Side-chain recognition between a minibinder and ClpS

A methionine at the start of a helix marks this site on ClpS, the ATP-dependent Clp protease adapter protein, here from Planctomycetota. It lies between an aspartate-rich loop and a largely nonpolar helical surface, with another polar loop nearby.

Target sequence: MGRTPFLSNAGVTTKPKPVEETHTRHLPPYNVILENDDDHSMQFVVEVLCKALSVAVERAVAFMLEAHESGRAVVWTGPKEVAELKLEQIQTFHEVRQSDGKKLGPVGCTIEPAPGP

Starting minibinder, 75 residues: MSEKERRKIEANVAVLRAELEEAKRRLRERGDEEAIRRAERSFERLERAVREGASSTEALRYMIAFYMLLLRALQ

Structure prediction before any mutation:
């Protein structure tokens, strides 16, 4: 009869560990979507994208141009939880409009499941 | 192009003109007159395109070219 030490700290109800590996492998990736934004300055949008997505200025500018031309641009794709984090980071930044000093809302941005081929 | 779109383009150009003047002050302090001339030429191309009836997309492309030039010059 083999002895296996088993330490129990039972006394508090704990949730079972989630099946993260299975959950992650079977869920679709999510797109982070930049919407065309007529309210914010070009400089602000570029700065936000660089900070939140860790991309070079050239890449951020390309995203902004695509959103302007097409109405929207996919700026990042990956696991849902990371897409949610990036959306939150983008939404943290607020521009103060120079003409009247008003604090504007965040850059227009959403997430959605990435469609499969 | 609508009058609303044209007014917005003109407002953006005014903002970029202020950015140009601030950049010129900083570049002049560094003695980088060549960067100043490049920035001025790029802004003049933007202004000309707008005067000649550039679409909203064409104007944005000129604004981006100017903005990128300023950022590189001020690094």
């Amino acid at each position: 009869m083999g002895r296996t030490p088993f330490l129990s700290n039972a006394g508090v109800t704990t949730k079972p560990k989630p099946v993260e590996e299975t959950h992650t492998r079977h869920l679709p990736p999510y797109n982070v979507i930049l919407e065309n934004d007529d309210d914010h300055s070009m400089q602000f949008v570029v700065e936000v994208l660089c900070k939140a997505l860790s991309v070079a200025v050239e890449r951020a500018v390309a995203f902004m141009l695509e959103a302007h031309e097409s109405g929207r641009a996919v700026v990042w794709t990956g696991p849902k939880e990371v897409a949610e984090l990036k959306l939150e980071q983008i939404q943290t930044f607020h521009e103060v409009r120079q003409s009247d000093g008003k604090k504007l809302g965040p850059v227009g941005c959403t997430i959605e499941p990435a469609p499969g081929p | 192009m609508s009058e609303k779109e044209r007014r917005k383009i003109e407002a953006n150009v005014a903002v970029l003109r202020a950015e140009l003047e601030e950049a010129k002050r900083r570049l002049r302090e560094r003695g980088d007159e060549e960067a100043i001339r490049r920035a001025e030429r790029s802004f003049e191309r933007l202004e000309r395109a707008v005067r000649e009836g550039a679409s909203s997309t064409e104007a944005l492309r000129y604004m981006i070219a100017f903005y990128m030039l300023l950022l590189r010059a001020l690094q």

All structures and binding outcomes described here are computational estimates, and none has been measured.

In the starting design, binder helix 1 places L16 against that methionine, target M42, and pairs K8 with target D38. Binder helix 3 lays L60, I64, Y67, M68 and L71 along the target's helices. Each variant carries substitutions in the binder and is made from, and compared with, the best design so far.

1. A11->E is predicted to be strongly beneficial. The alanine on helix 1 has no lasting contact, whereas glutamate reaches target R97 and hydrogen-bonds to target S99. Its length and negative charge plausibly suit this arginine-bearing loop. Binder K8 and N12 also gain hydrogen bonds to the backbone of target H40 and M42, respectively, while binder S56 loses its bond to target H68. E11 is carried forward.

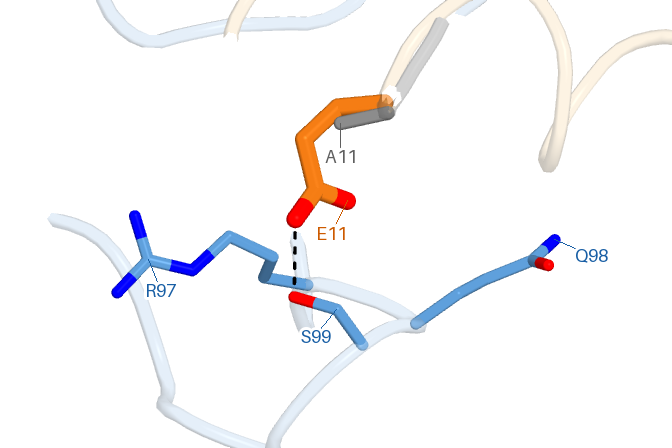
A11->E beside target R97, Q98 and S99, with the old binder laid onto the new pose, the old side chain gray, the new one orange and target residues blue. The close-ups each come from a single predicted structure, whose polar contacts are dashed; the text goes by what most predictions agree on, which may be fewer bonds.

2. With E19->Y/L60->I, predicted binding is greatly reduced. Binder E19 only grazes target Q43, but binder L60 rests against target M42, L65 and H68. The variant has no reliable modelled placement. Isoleucine branches closer to the backbone and may fit that surface poorly, although the bulky tyrosine could also be responsible.

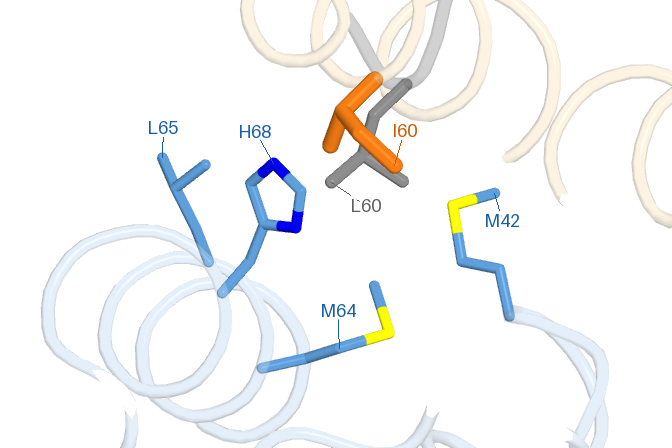
L60->I among target M42, M64, L65 and H68.

3. Y67->K is expected to reduce affinity sharply. The tyrosine on helix 3 covers target M42 and Q43, and with lysine no dependable complex emerges. A flexible, charged chain is probably a poor replacement for an aromatic face against methionine.

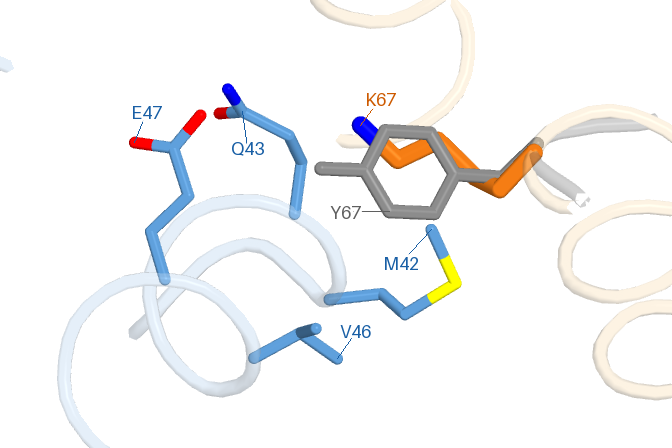
Y67->K near target M42, Q43, V46 and E47, with the variant laid onto the earlier pose.

4. E11->S/I64->Q is predicted to be strongly deleterious, and the binder's position becomes uncertain. Serine may be too short to reach target R97 and S99 as glutamate does, while glutamine brings a polar amide to where isoleucine meets target V61, M64 and L65. Either change could account for the loss.

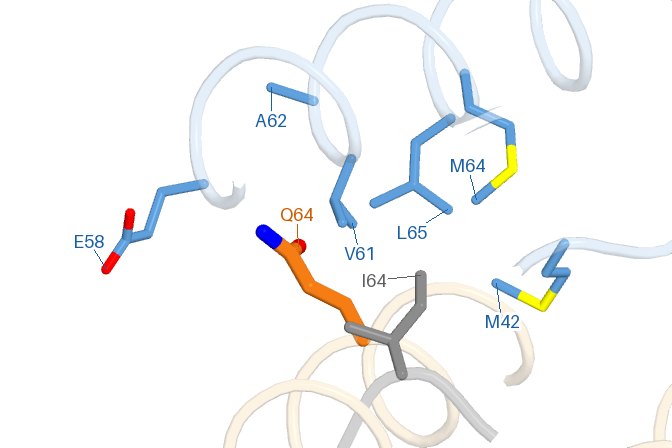
I64->Q facing target M42, V61, M64 and L65.

5. For K8->I/M63->L, predicted binding is much reduced. Binder K8 hydrogen-bonds to the backbone of target D37 and H40, whereas isoleucine merely leans on target D38. Binder position 63 skims target M42 with either side chain, so the lost hydrogen bonds are the likelier cause, though the substitutions are not tested apart.

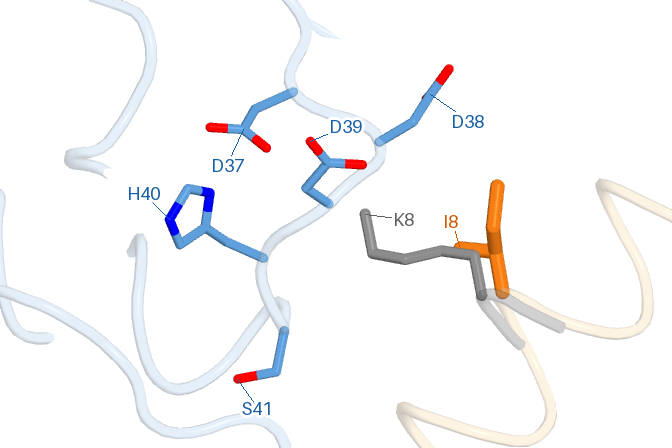
K8->I at the target loop from D37 to S41.

6. V15->F/E19->R is expected to reduce affinity greatly. On helix 1, V15 fits against target S41 and Q98, and E19 lies at the fringe of target Q43. Phenylalanine may overcrowd the valine's space, but the variant cannot be placed with confidence, and the arginine may contribute as well.

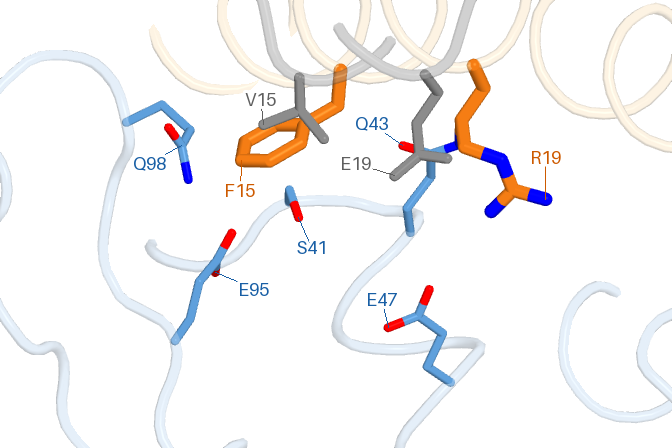
V15->F/E19->R with target S41, Q43, E47, E95 and Q98.

7. T57->R is predicted to be highly deleterious. The threonine on helix 3 hydrogen-bonds to target H68, and the arginine variant has no well-defined bound arrangement. A long cationic side chain presumably cannot reproduce the close approach of a small hydroxyl group.

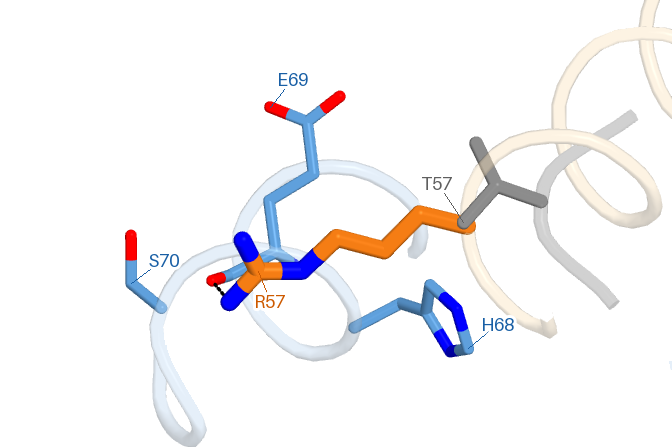
T57->R beside target H68, E69 and S70.

8. A14->K greatly reduces predicted binding. The alanine on helix 1 scarcely reaches target Q98, and lysine only brushes target Q98 and S99. The contacts do not explain so large an effect, although a positive charge may be unwelcome near the loop bearing target R97.

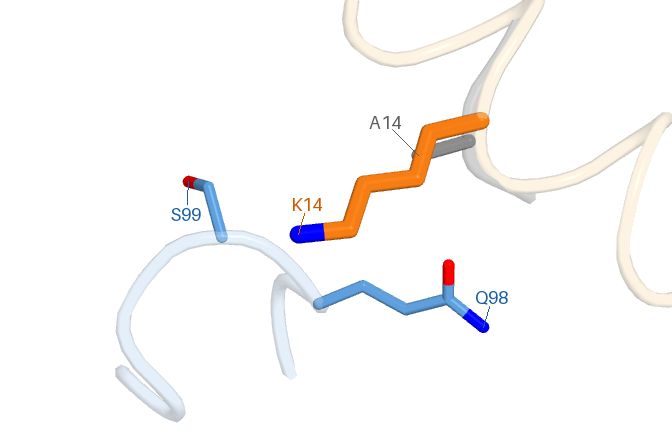
A14->K next to target Q98 and S99.

9. I64->N is expected to reduce affinity substantially. Isoleucine sits on target V61, M64 and L65; with asparagine, the binder adopts a different pose and this position meets target A62 and L65. The likely reason is the cost of burying an amide against nonpolar side chains, which would also fit variant 4.

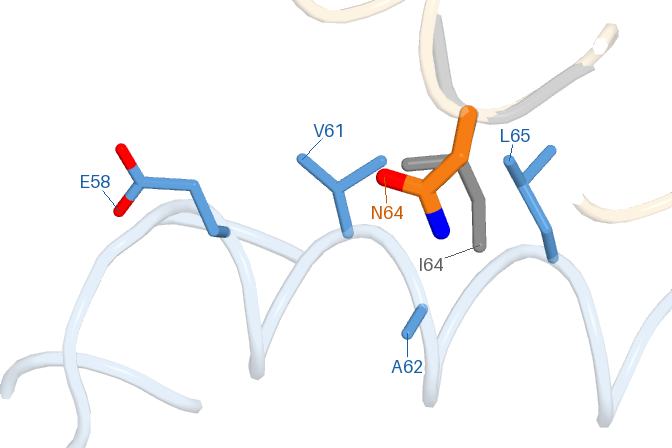
I64->N near target E58, V61, A62 and L65, with the old binder laid onto the new pose.

10. With K8->H, predicted binding is greatly improved. Histidine keeps the hydrogen bond to the backbone of target H40, exchanges the backbone bond at target D37 for one at D38, and adds contact with target D39. Its compact ring seems to combine hydrogen bonding with a closer fit to this loop. H8 joins E11 in the best design so far.

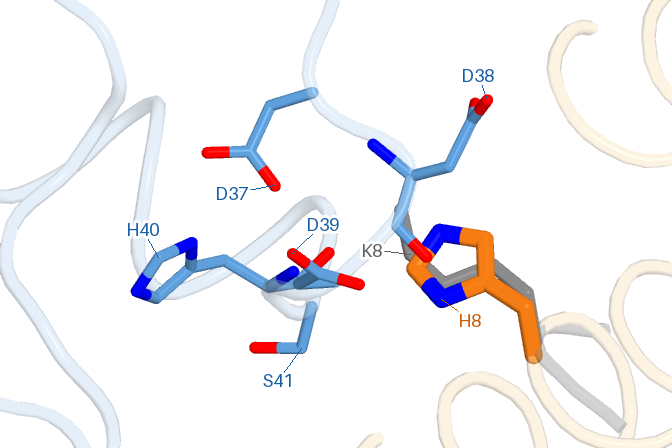
K8->H with target D37, D38, D39, H40 and S41.

11. I64->V is predicted to be neutral. Isoleucine now contacts target M42, V61, M64 and L65, of which valine retains only V61. Binder L60 gains contact with target M64 and may compensate. A smaller nonpolar side chain thus appears tolerable here, but I64 stays.

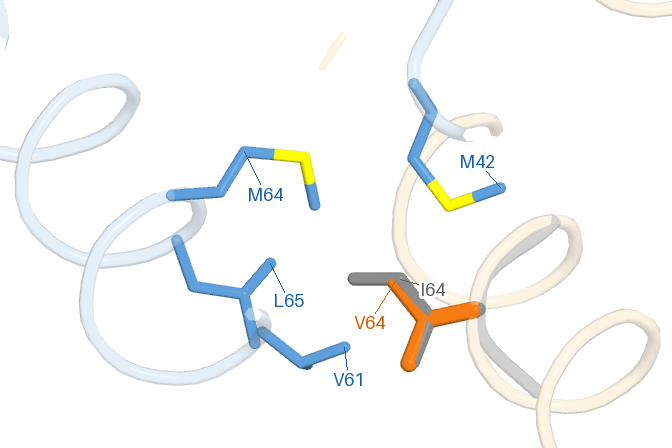
I64->V against target M42, V61, M64 and L65.

12. A14->L/E19->H is expected to enhance affinity. Leucine lies against target Q98 and S99, a loop that alanine hardly reaches. Histidine settles on target Q43 and removes a negative charge from the vicinity of target E47. Binder E11 also gains hydrogen bonds to the backbone of target Q98 and S99, though binder H8 and T57 lose some packing. Better loop coverage and relief of repulsion are both plausible, and their shares cannot be separated. Both substitutions are carried forward.

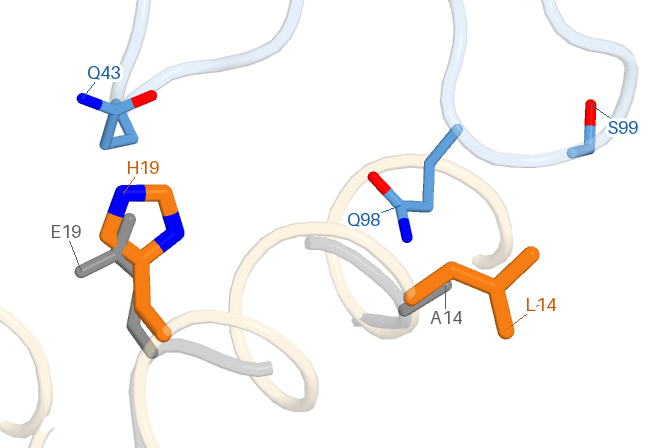
A14->L/E19->H alongside target Q43, Q98 and S99.

13. H8->S/E11->A is predicted to be deleterious. Serine touches target D38 and bonds to its backbone, but lacks histidine's contacts with target D39 and H40. Alanine gives up the glutamate's whole network with target R97, Q98 and S99. The hold on both loops appears to loosen, and a regained bond from binder S56 to target H68 does not make up for it.

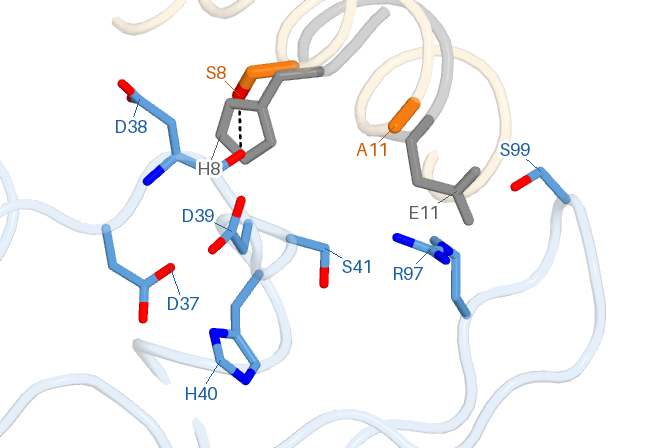
H8->S/E11->A with target D37 to S41, R97 and S99.

14. N12->M sharply reduces predicted binding. The asparagine on helix 1 nestles against target S41 and hydrogen-bonds to the backbone of target M42. The variant yields no trustworthy pose, probably because methionine is longer and lacks the amide that makes this bond.

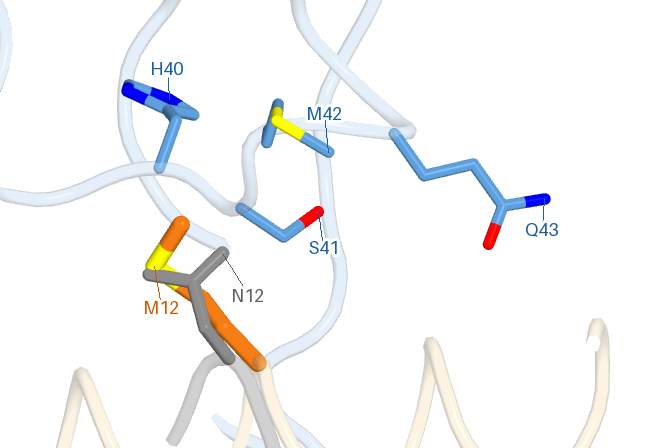
N12->M beside target H40, S41, M42 and Q43.

15. E11->Y/I64->A leaves predicted binding essentially unchanged. Tyrosine preserves contact with target R97, Q98 and S99, extends to target S41 and E95, and hydrogen-bonds to that glutamate and the backbone of target Q98. Alanine keeps only target V61 from the isoleucine's patch, while binder L60 and M68 gain contacts there and binder R72 forms a salt bridge with target E58. Each substitution may be neutral, or a gain may cancel a loss. Neither is retained.

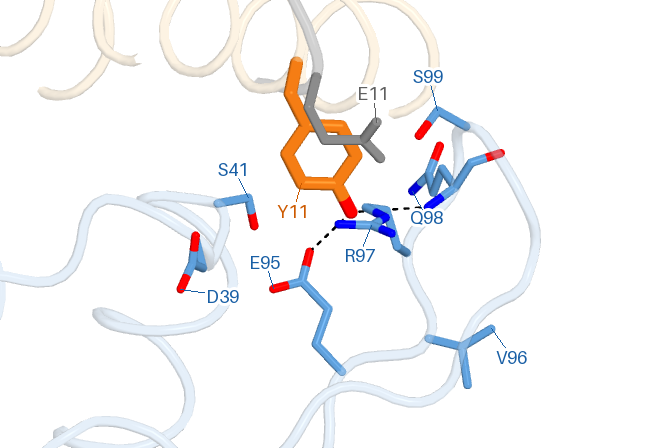
E11->Y near target S41 and the stretch from E95 to S99.

16. K4->L is predicted to be neutral. The lysine, early in the binder chain, makes only glancing contact with target D38 and D39, and leucine has no persistent partner. The position seems too peripheral for its charge to matter much, and K4 remains.

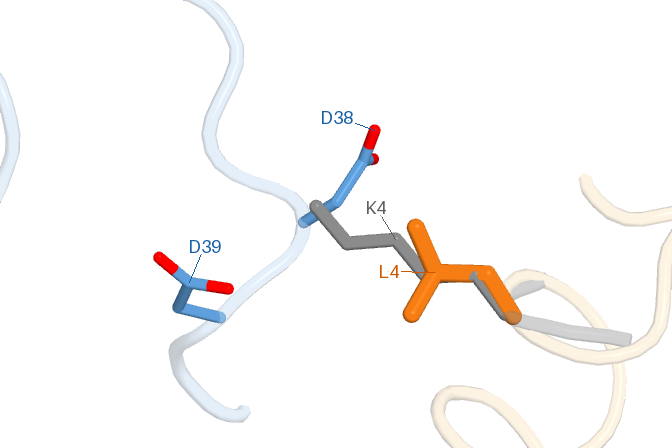
K4->L near target D38 and D39.

17. H8->R/R61->E is expected to reduce affinity. Arginine bonds to the backbone of target D37 and H40, much as lysine does at this position, but lacks histidine's contact with target D39. On helix 3, glutamate abolishes the salt bridge from binder R61 to target E69 and finds no new partner. Either loss, or both, may be responsible.

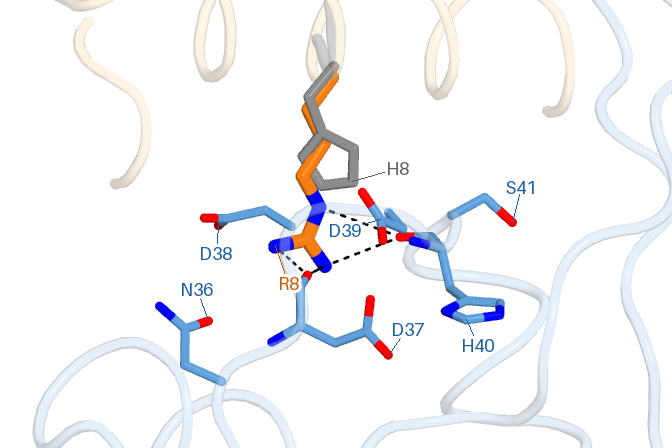
H8->R at the target loop from N36 to S41.

The best design overall is variant 12, which differs from the start by K8->H/A11->E/A14->L/E19->H. Its interface is confidently modelled, and its predicted binding is greatly improved over the starting design.

Final sequence: MSEKERRHIEENVLVLRAHLEEAKRRLRERGDEEAIRRAERSFERLERAVREGASSTEALRYMIAFYMLLLRALQ

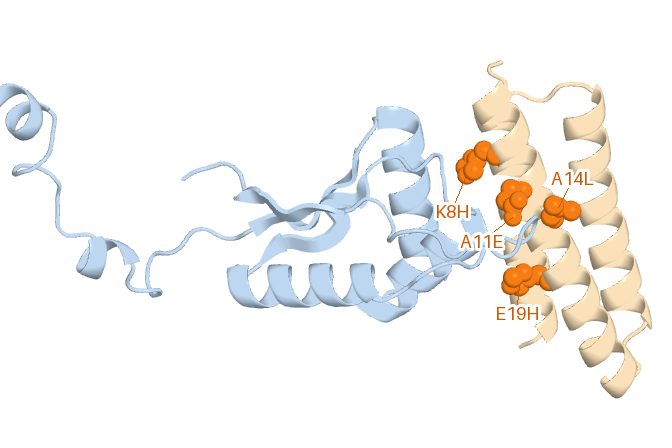
The final complex, with the target pale blue, the binder pale orange and the side chains that differ from the start as orange spheres.

On binder helix 1, the predictions favor side chains that hydrogen-bond to the target's loops and neighboring backbone: histidine at 8 for target D38 to H40, asparagine at 12 for target M42, and glutamate at 11, or possibly tyrosine, for target R97 to S99. Leucine at 14 and histidine at 19 are favored as a pair, with V15 and L16 retained between them. Lysine at 14 and methionine at 12 are best avoided; the evidence against isoleucine at 8 and phenylalanine at 15 comes only from paired substitutions.

On binder helix 3, the predictions favor nonpolar cover for target M42, V61, M64 and L65, supplied by binder L60, Y67 and an aliphatic residue at 64, where reduced size is tolerated far better than a polar amide. At the rim, they favor keeping binder T57 for target H68 and probably binder R61 for target E69, and they disfavor a long positive side chain at binder position 57 or 67.